The target is a bacterial protein containing a cold-shock domain (CSD), with the sequence: MKGQVKWFNNEKGYGFIHCDNLSDIFVHYSVIKKDGYRSLNEGDIVSFRLIETSKGLQAKDVETLNLTTV

The starting design was an 80-residue minibinder: MEEESRFFERFRRVQPKVVRLIRRLLARSSGGNPSDARRKIQRLVRMAISIFGFLLDTTGSPEEAERMFEDIIEDLIARA

In silico complex, binder last:
């Protein structure tokens, strides 16, 4: 699914993604795919998997789409 | 099941910081009715639980997860 980076603290390695119809989604740098940069910028469009756990929704395999989205 | 019980035990240790975030955000929303405040609190608690669960899974160290969690909550308080 897709979302837009609301903010990301590159010094601390975490931030939040805005996704329509959902609360903001926490993103830690460790779930950013290695094929791309392990940093995010405010406004980046990202693809990710949303995994439902007993502790709630978690983002996995976060990848920026800025370079290839047409 | 054992991880769920241990999860809530550990979450209780960091819960005071979450309460501080909630109080900060509610102070900014002066004039809201009790039902809206209750819904906002529930959403914040759910968000906090999902973050802490992620950190426990990712770090494999409860102490490290607690430190990172508190840092994230402090950042959220500062941005509020």
């Amino acid at each position: 699914m897709k979302g837009q980076v609301k903010w990301f603290n590159n010094e601390k390695g975490y931030g939040f993604i805005h996704c329509d119809n959902l609360s903001d989604i926490f993103v830690h740098y460790s779930v950013i795919k290695k094929d791309g940069y392990r940093s995010l910028n405010e406004g980046d469009i990202v693809s990710f998997r949303l995994i439902e756990t007993s502790k709630g929704l978690q983002a996995k395999d976060v990848e920026t789409l800025n370079l290839t989205t047409v | 099941m054992e991880e769920e019980s241990r999860f809530f035990e550990r979450f209780r240790r960091v819960q005071p910081k979450v309460v501080r975030l909630i109080r900060r955000l509610l102070a900014r929303s002066s004039g809201g009715n009790p039902s809206d405040a209750r819904r906002k609190i529930q959403r914040l608690v759910r968000m906090a639980i999902s973050i802490f669960g992620f950190l426990l899974d990712t770090t494999g160290s409860p102490e490290e997860a607690e430190r990172m969690f508190e840092d994230i909550i402090e950042d959220l308080i500062a941005r509020a």

The site centred on the target's β-strands, which exposed the aromatic residues W7, Y14, F16, F26 and H28, bordered by loops carrying K12, D24 and K55. Binder helices 2 and 3 covered the aromatic face, while helix 1 reached the target's K55. Nothing here was measured: the structures were computed, and each change in binding reflects how a structure prediction model rated that variant's interface. Each mutant was made from, and compared with, the best design so far, called the template.

## Mutant 1: F7→L and I72→H

The binder's F7, in helix 1, lay against target K55, and its I72, in helix 3, rested on target Y14 and F26. Replacing them with leucine and histidine had a strongly negative predicted effect, and the template was retained. The model could not place this mutant reliably, so no new contacts could be read. Losing the ring or putting a polar group against the aromatic face might each have been responsible.

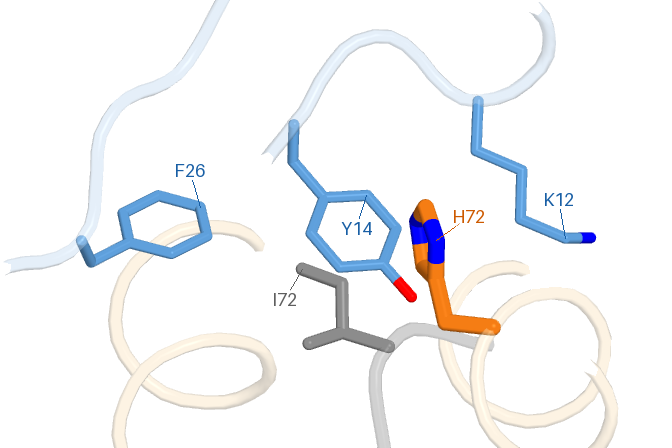
I72→H near target K12, Y14 and F26, with the old side chain in gray, the new one in orange and target residues in blue. Only one of the repeated predictions is pictured each time, with dashes for its possible hydrogen bonds; the text counts only contacts that most of the models share.

## Mutant 2: R79→H

R79, near the end of binder helix 3, lay on target W7. With histidine there, the modelled interface was about as good as before, and the template stayed. H79 still met W7, while neighbouring contacts shifted: binder I72 reached target F16 as binder M47 left it. Both arginine and histidine have flat groups that can lie on tryptophan, which may explain the tolerance.

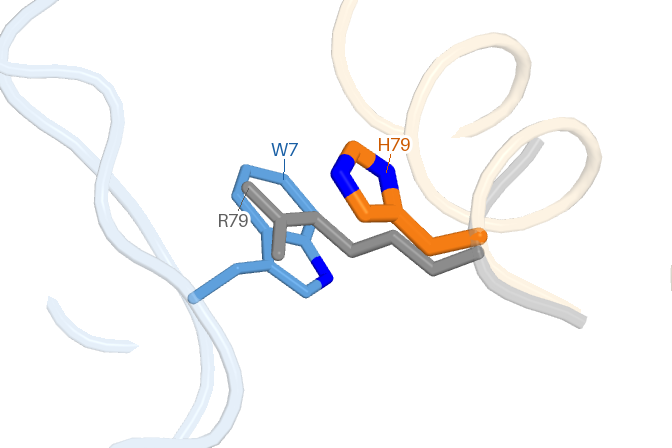
R79→H beside target W7, with the old binder superimposed on the new pose.

## Mutant 3: E4→D and R43→L

Binder E4, in helix 1, formed a salt bridge with target K55, and binder R43, in helix 2, only grazed target S23. The predicted effect of the pair was neutral, so neither was kept. The shorter D4 preserved the salt bridge, and L43 settled against S23. A leucine beside a small polar residue probably buried too little greasy surface to matter.

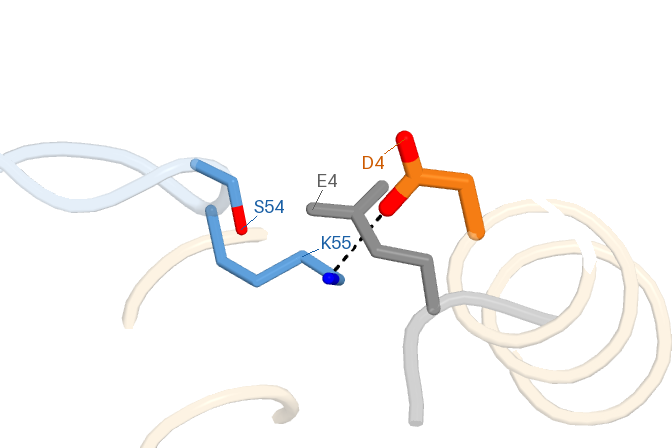
E4→D with target S54 and K55.

## Mutant 4: M47→L and I51→T

In binder helix 2, M47 touched target F16, and I51 touched both F16 and F26. The double mutant was predicted to bind about as tightly as the template and was set aside. L47 contacted target F16 and D24, whereas T51 kept only F26. Binder I72 and L55 picked up target F16 and F26 respectively, perhaps making up for the smaller threonine.

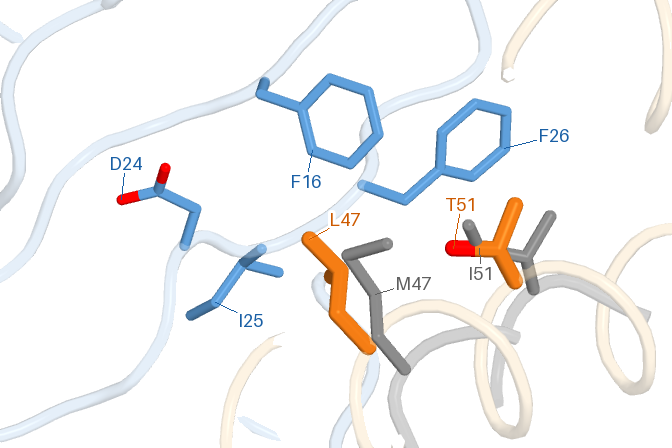
M47→L and I51→T among target F16, D24, I25 and F26.

## Mutant 5: F7→L and I72→R

This mutant again put leucine in place of binder F7, the neighbour of target K55, and replaced binder I72, seated on target Y14 and F26, with arginine. The modelled interface deteriorated sharply, and both substitutions were dropped. No dependable pose emerged. A charge may have suited the aromatic patch poorly, but F7→L was shared with mutant 1 and could have explained both losses.

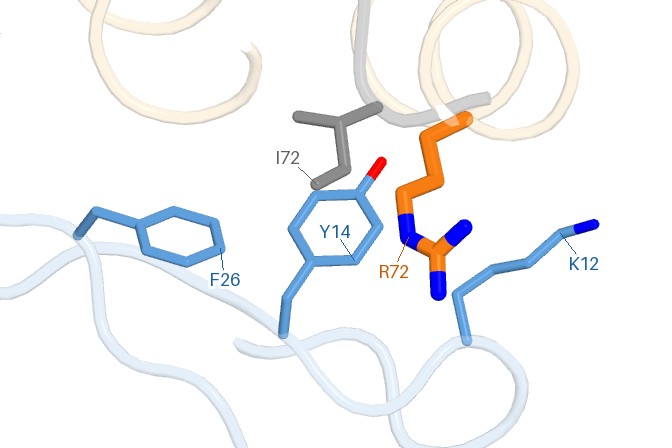
I72→R near target K12, Y14 and F26.

## Mutant 6: E4→W

Tryptophan replaced binder E4, the salt-bridge partner of target K55. There was no appreciable predicted gain or loss, and the template stood. W4 leaned on target S54 and K55. Either this contact compensated for the charge pair or, as is common for exposed salt bridges, the pair had contributed little.

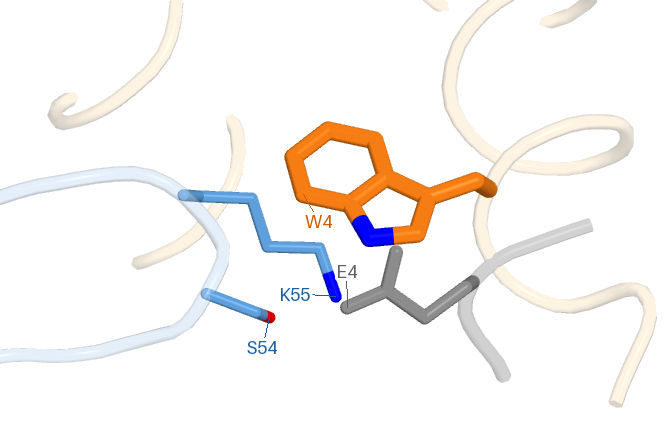
E4→W with target S54 and K55.

## Mutant 7: L76→Y

L76, in binder helix 3, sat against target F16. With tyrosine in its place, the modelled interaction got stronger, and this mutant became the template. Y76 retained F16, extended to target W7 and D24, and hydrogen-bonded to K6 and D24. Tyrosine probably suited this spot because its ring could join the aromatic face while its hydroxyl reached the polar border.

Helix 2 also adjusted. Binder R43 and M47 gained target S23 and D24 respectively, binder S50 exchanged its backbone hydrogen bond with target K55 for one to Q58, and binder F54 lost target V31.

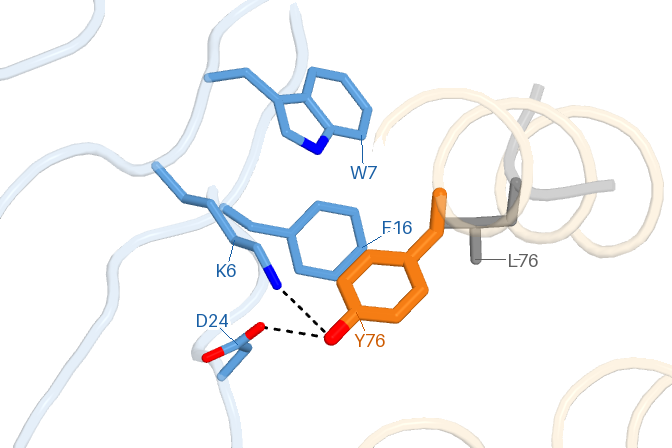
L76→Y among target K6, W7, F16 and D24.

## Mutant 8: R79→H

Histidine was tried again at binder R79, which still lay on target W7, now in the template carrying Y76. Predicted binding hardly moved, so arginine remained. H79 held the W7 contact, although binder Y76 lost its own, and binder S50 gained target G56. The two flat side chains again seemed interchangeable.

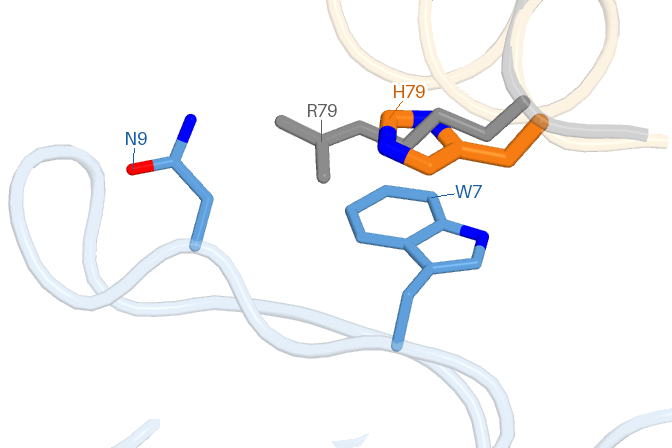
R79→H with target W7 and N9.

## Mutant 9: E4→R and R43→M

In this template, binder E4 rested on target S54, and binder R43 ran along target N21, L22 and S23. Changing them to arginine and methionine left the modelled interaction about as strong, and neither was adopted. R4 only brushed S54, while M43 kept L22 and S23. Tolerance of a reversed charge and a removed one suggested that neither peripheral position depended on electrostatics.

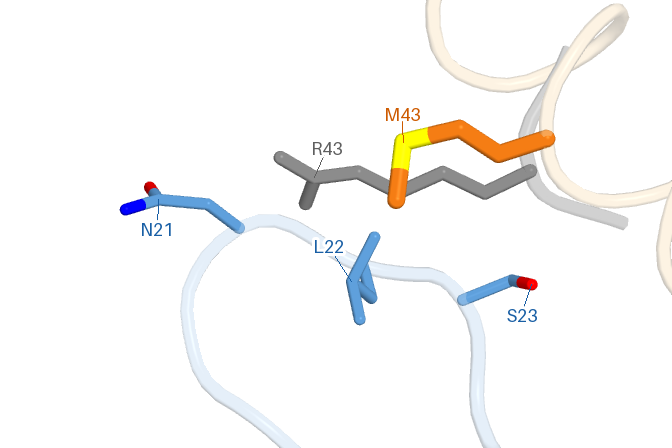
R43→M beside target N21, L22 and S23.

## Mutant 10: D57→Q and I72→K

Binder D57, in helix 2, made a salt bridge with target K55, while binder I72 now touched target Y14, F16 and F26. The pair of substitutions brought a large predicted loss and was discarded. The model found no trustworthy arrangement for the complex. Position 72 had now featured in every steep loss, making a polar group there a likely cause, though it had never been changed alone.

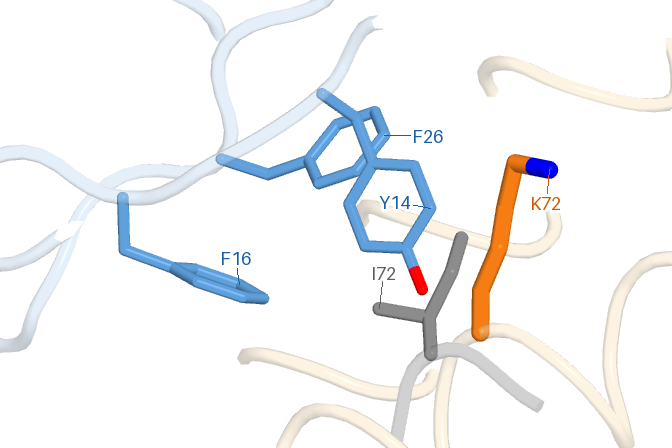
I72→K near target Y14, F16 and F26.

## Mutant 11: S50→A and D57→N

Binder S50, in helix 2, hydrogen-bonded to the backbone of target L57 and, through its own backbone, to Q58. Binder D57 paired with target K55. The modelled interface neither improved nor deteriorated, and the template was unchanged. A50 made backbone hydrogen bonds with target K55 and Q58, and N57 had no lasting contact. The serine hydroxyl and the salt bridge thus appeared dispensable, which pointed further towards I72→K as the problem in mutant 10.

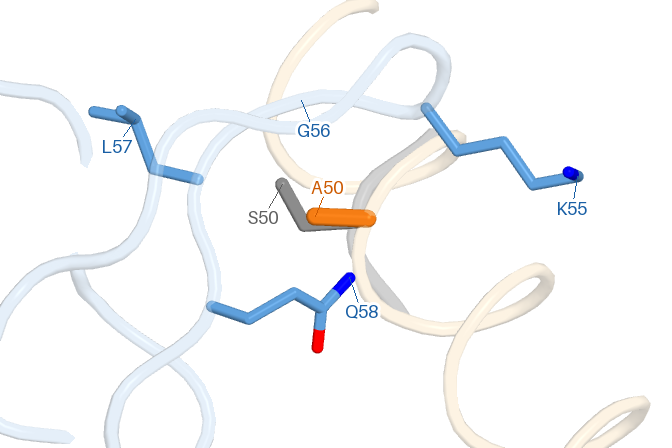
S50→A with target K55, G56, L57 and Q58.

## Mutant 12: I51→T and G53→S

In binder helix 2, I51 contacted target F16 and F26, and G53 scarcely reached target K55. The predicted effect was positive, and both substitutions entered the template. T51 kept only F26, while S53 pressed against K55. Binder S50 regained its backbone bond to target K55 and touched G56, giving up its bond to Q58. The salt bridge to target K55 passed from binder D57 to E4.

Serine may have filled a gap beside the lysine and seated the loop better. However, G53→S was not tested alone, and the earlier neutral result for I51→T came with another partner, so the gain belonged to the pair.

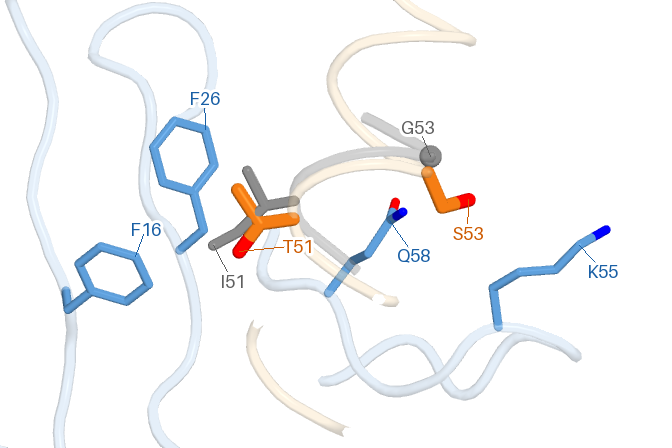
I51→T and G53→S with target F16, F26, K55 and Q58.

## Mutant 13: R39→A and R79→H

R39, in binder helix 2, had no persistent target contact, and binder R79 lay on target W7. This mutant was predicted to bind much like the template and went no further. A39 stayed clear of the target, H79 kept W7, and binder R43 slipped off target N21. Apparently neither arginine was needed for its charge.

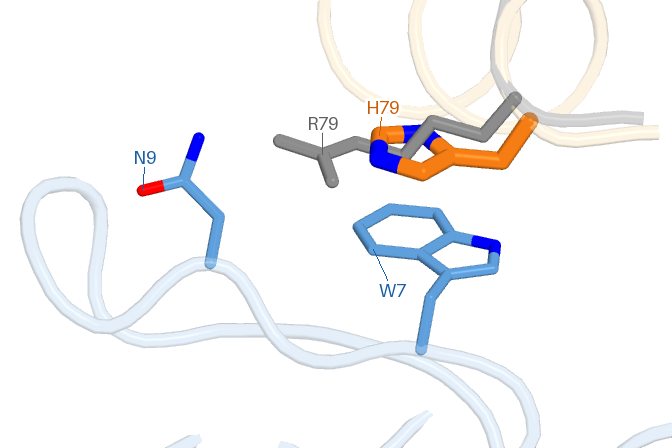
R79→H next to target W7 and N9.

## Mutant 14: I49→R

I49, in binder helix 2, flanked target K55. Arginine there made no real difference to the modelled interface, so isoleucine was retained. R49 still lay along K55 and added a hydrogen bond to its backbone, while binder S50 bonded to the backbone of target L57. Exposed hydrogen bonds compete with water, which may be why these brought no advantage.

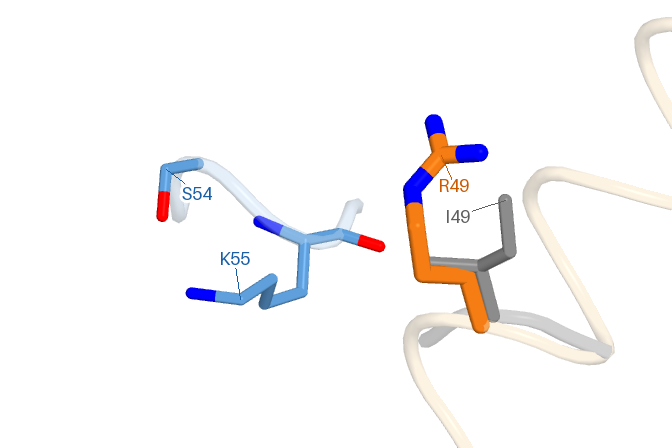
I49→R with target S54 and K55.

## Mutant 15: I72→M

Binder I72, on target Y14, F16 and F26, was replaced with methionine and nothing else changed. The mutant was predicted to bind more weakly, and the template kept I72. M72 touched the same rings and added a backbone hydrogen bond to Y14, while binder M47 lost target D24. The contacts did not readily explain the loss. Possibly the compact, branched isoleucine fitted better than a flexible chain, with the polar replacements fitting worse still.

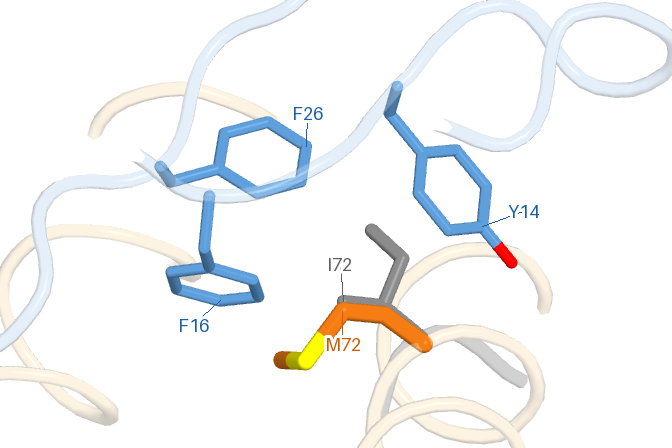
I72→M against target Y14, F16 and F26.

## Mutant 16: S61→D

S61, in a binder loop, made no regular contact with the target. With aspartate, the predicted effect was negligible, and the substitution was not carried forward. D61 also stayed away from the target, so its charge presumably faced solvent.

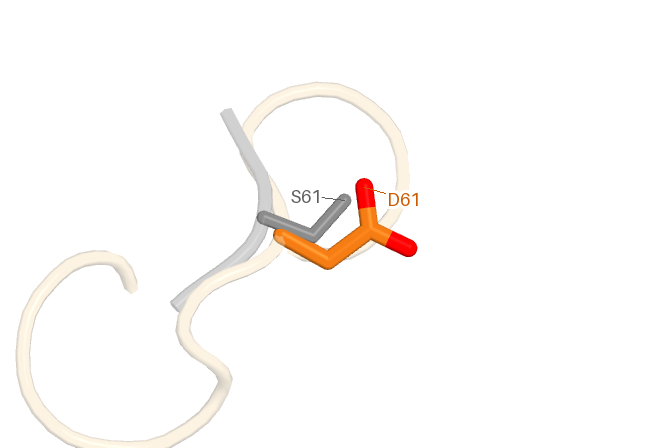
S61→D, with no target residue close enough to be drawn.

## Mutant 17: M1→S

M1, at the binder's N-terminus, had no sustained target contact. On changing it to serine, the modelled interface improved greatly, and this mutant became the template. S1 made no lasting contact either, and binder E4 lost its salt bridge with target K55. The contacts did not explain the gain. Serine often caps the start of a helix and might have steadied helix 1, but that was conjecture.

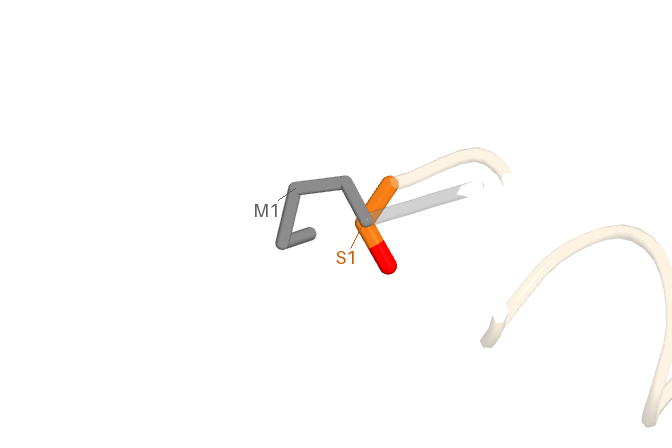
M1→S, with no target residue near enough to show.

## Mutant 18: S50→G

Binder S50 made a backbone-to-backbone hydrogen bond with target K55 and lay against G56. With glycine, the modelled interaction got weaker, so serine stayed. G50 only skimmed target residues K55 to Q58, and new hydrogen bonds from binder E4 to target S54 and binder S53 to target Q58 did not compensate. Since alanine had been tolerated in mutant 11, the position probably needed a small side chain to fill space and keep the helix firm.

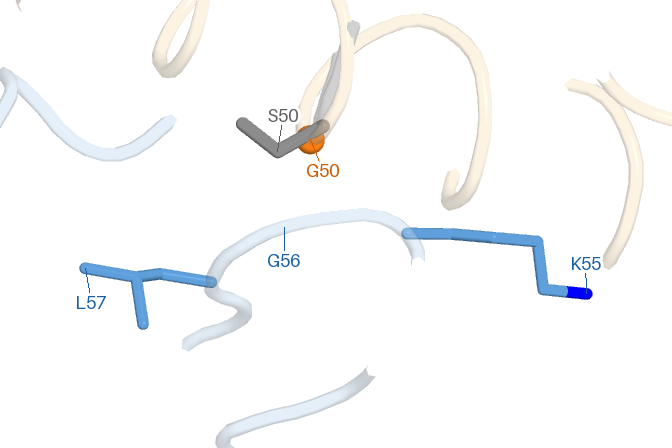
S50→G with target K55, G56 and L57.

## Mutant 19: F7→K

Binder F7, lying against target K55, was changed to lysine. The predicted loss was large, and the template was retained. K7 was left barely in reach of K55. The phenyl ring had probably offered the target lysine a broad surface and may also have braced the binder's helices, whereas K7 brought a like charge. A need for the ring would also fit the losses in both F7→L mutants.

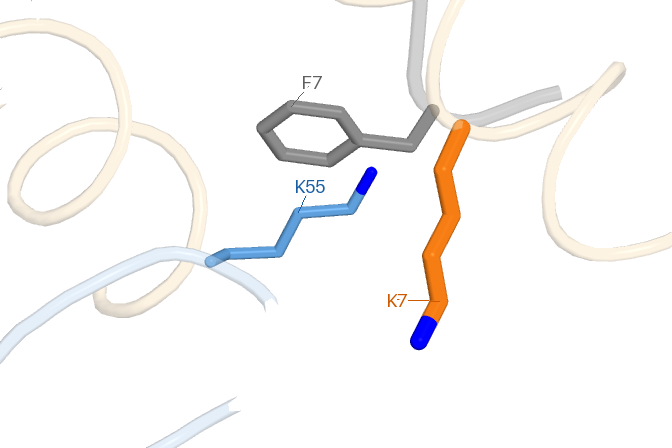
F7→K beside target K55.

## What the predictions favor

The best design overall was mutant 17, which carried M1→S, I51→T, G53→S and L76→Y. It had a confidently modelled interface and was predicted to bind much more tightly than the start.

Final sequence: SEEESRFFERFRRVQPKVVRLIRRLLARSSGGNPSDARRKIQRLVRMAISTFSFLLDTTGSPEEAERMFEDIIEDYIARA

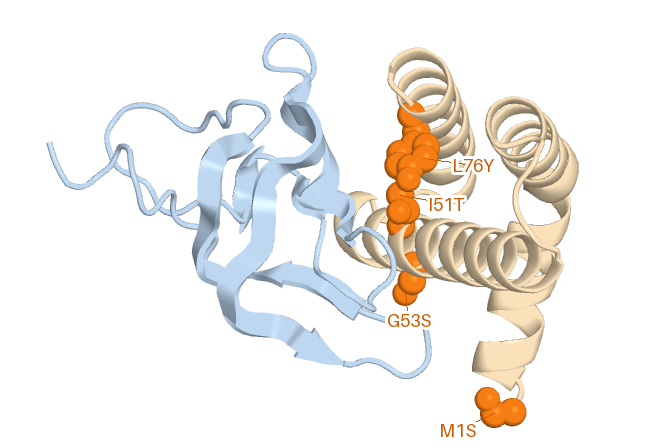
The final complex, with the target in pale blue, the binder in pale orange and side chains that differ from the start as orange spheres.

On the target's aromatic face, the predictions favored isoleucine at binder position 72, against Y14, F16 and F26, and tyrosine at 76, bridging W7 and F16 to the polar K6 and D24. Binder F54, on target F26, H28, V31 and Q58, and binder D75, hydrogen-bonded to target N9 and Y14, also carried the final interface but were never varied. Arginine and histidine at binder position 79 served equally on target W7.

Around the target's K55, the predictions favored close packing and backbone hydrogen bonding over salt bridges: an aromatic ring at binder position 7, serine or alanine at 50, and serine at 53 together with threonine at 51. They also strongly favored serine at position 1, for no reason visible at the interface. Binder positions 4, 39, 43, 47, 49 and 61 tolerated the replacements tried. The choices to avoid were lysine at 7, glycine at 50, methionine at 72 and, on the evidence of double mutants only, polar or charged side chains at 72 and possibly leucine at 7.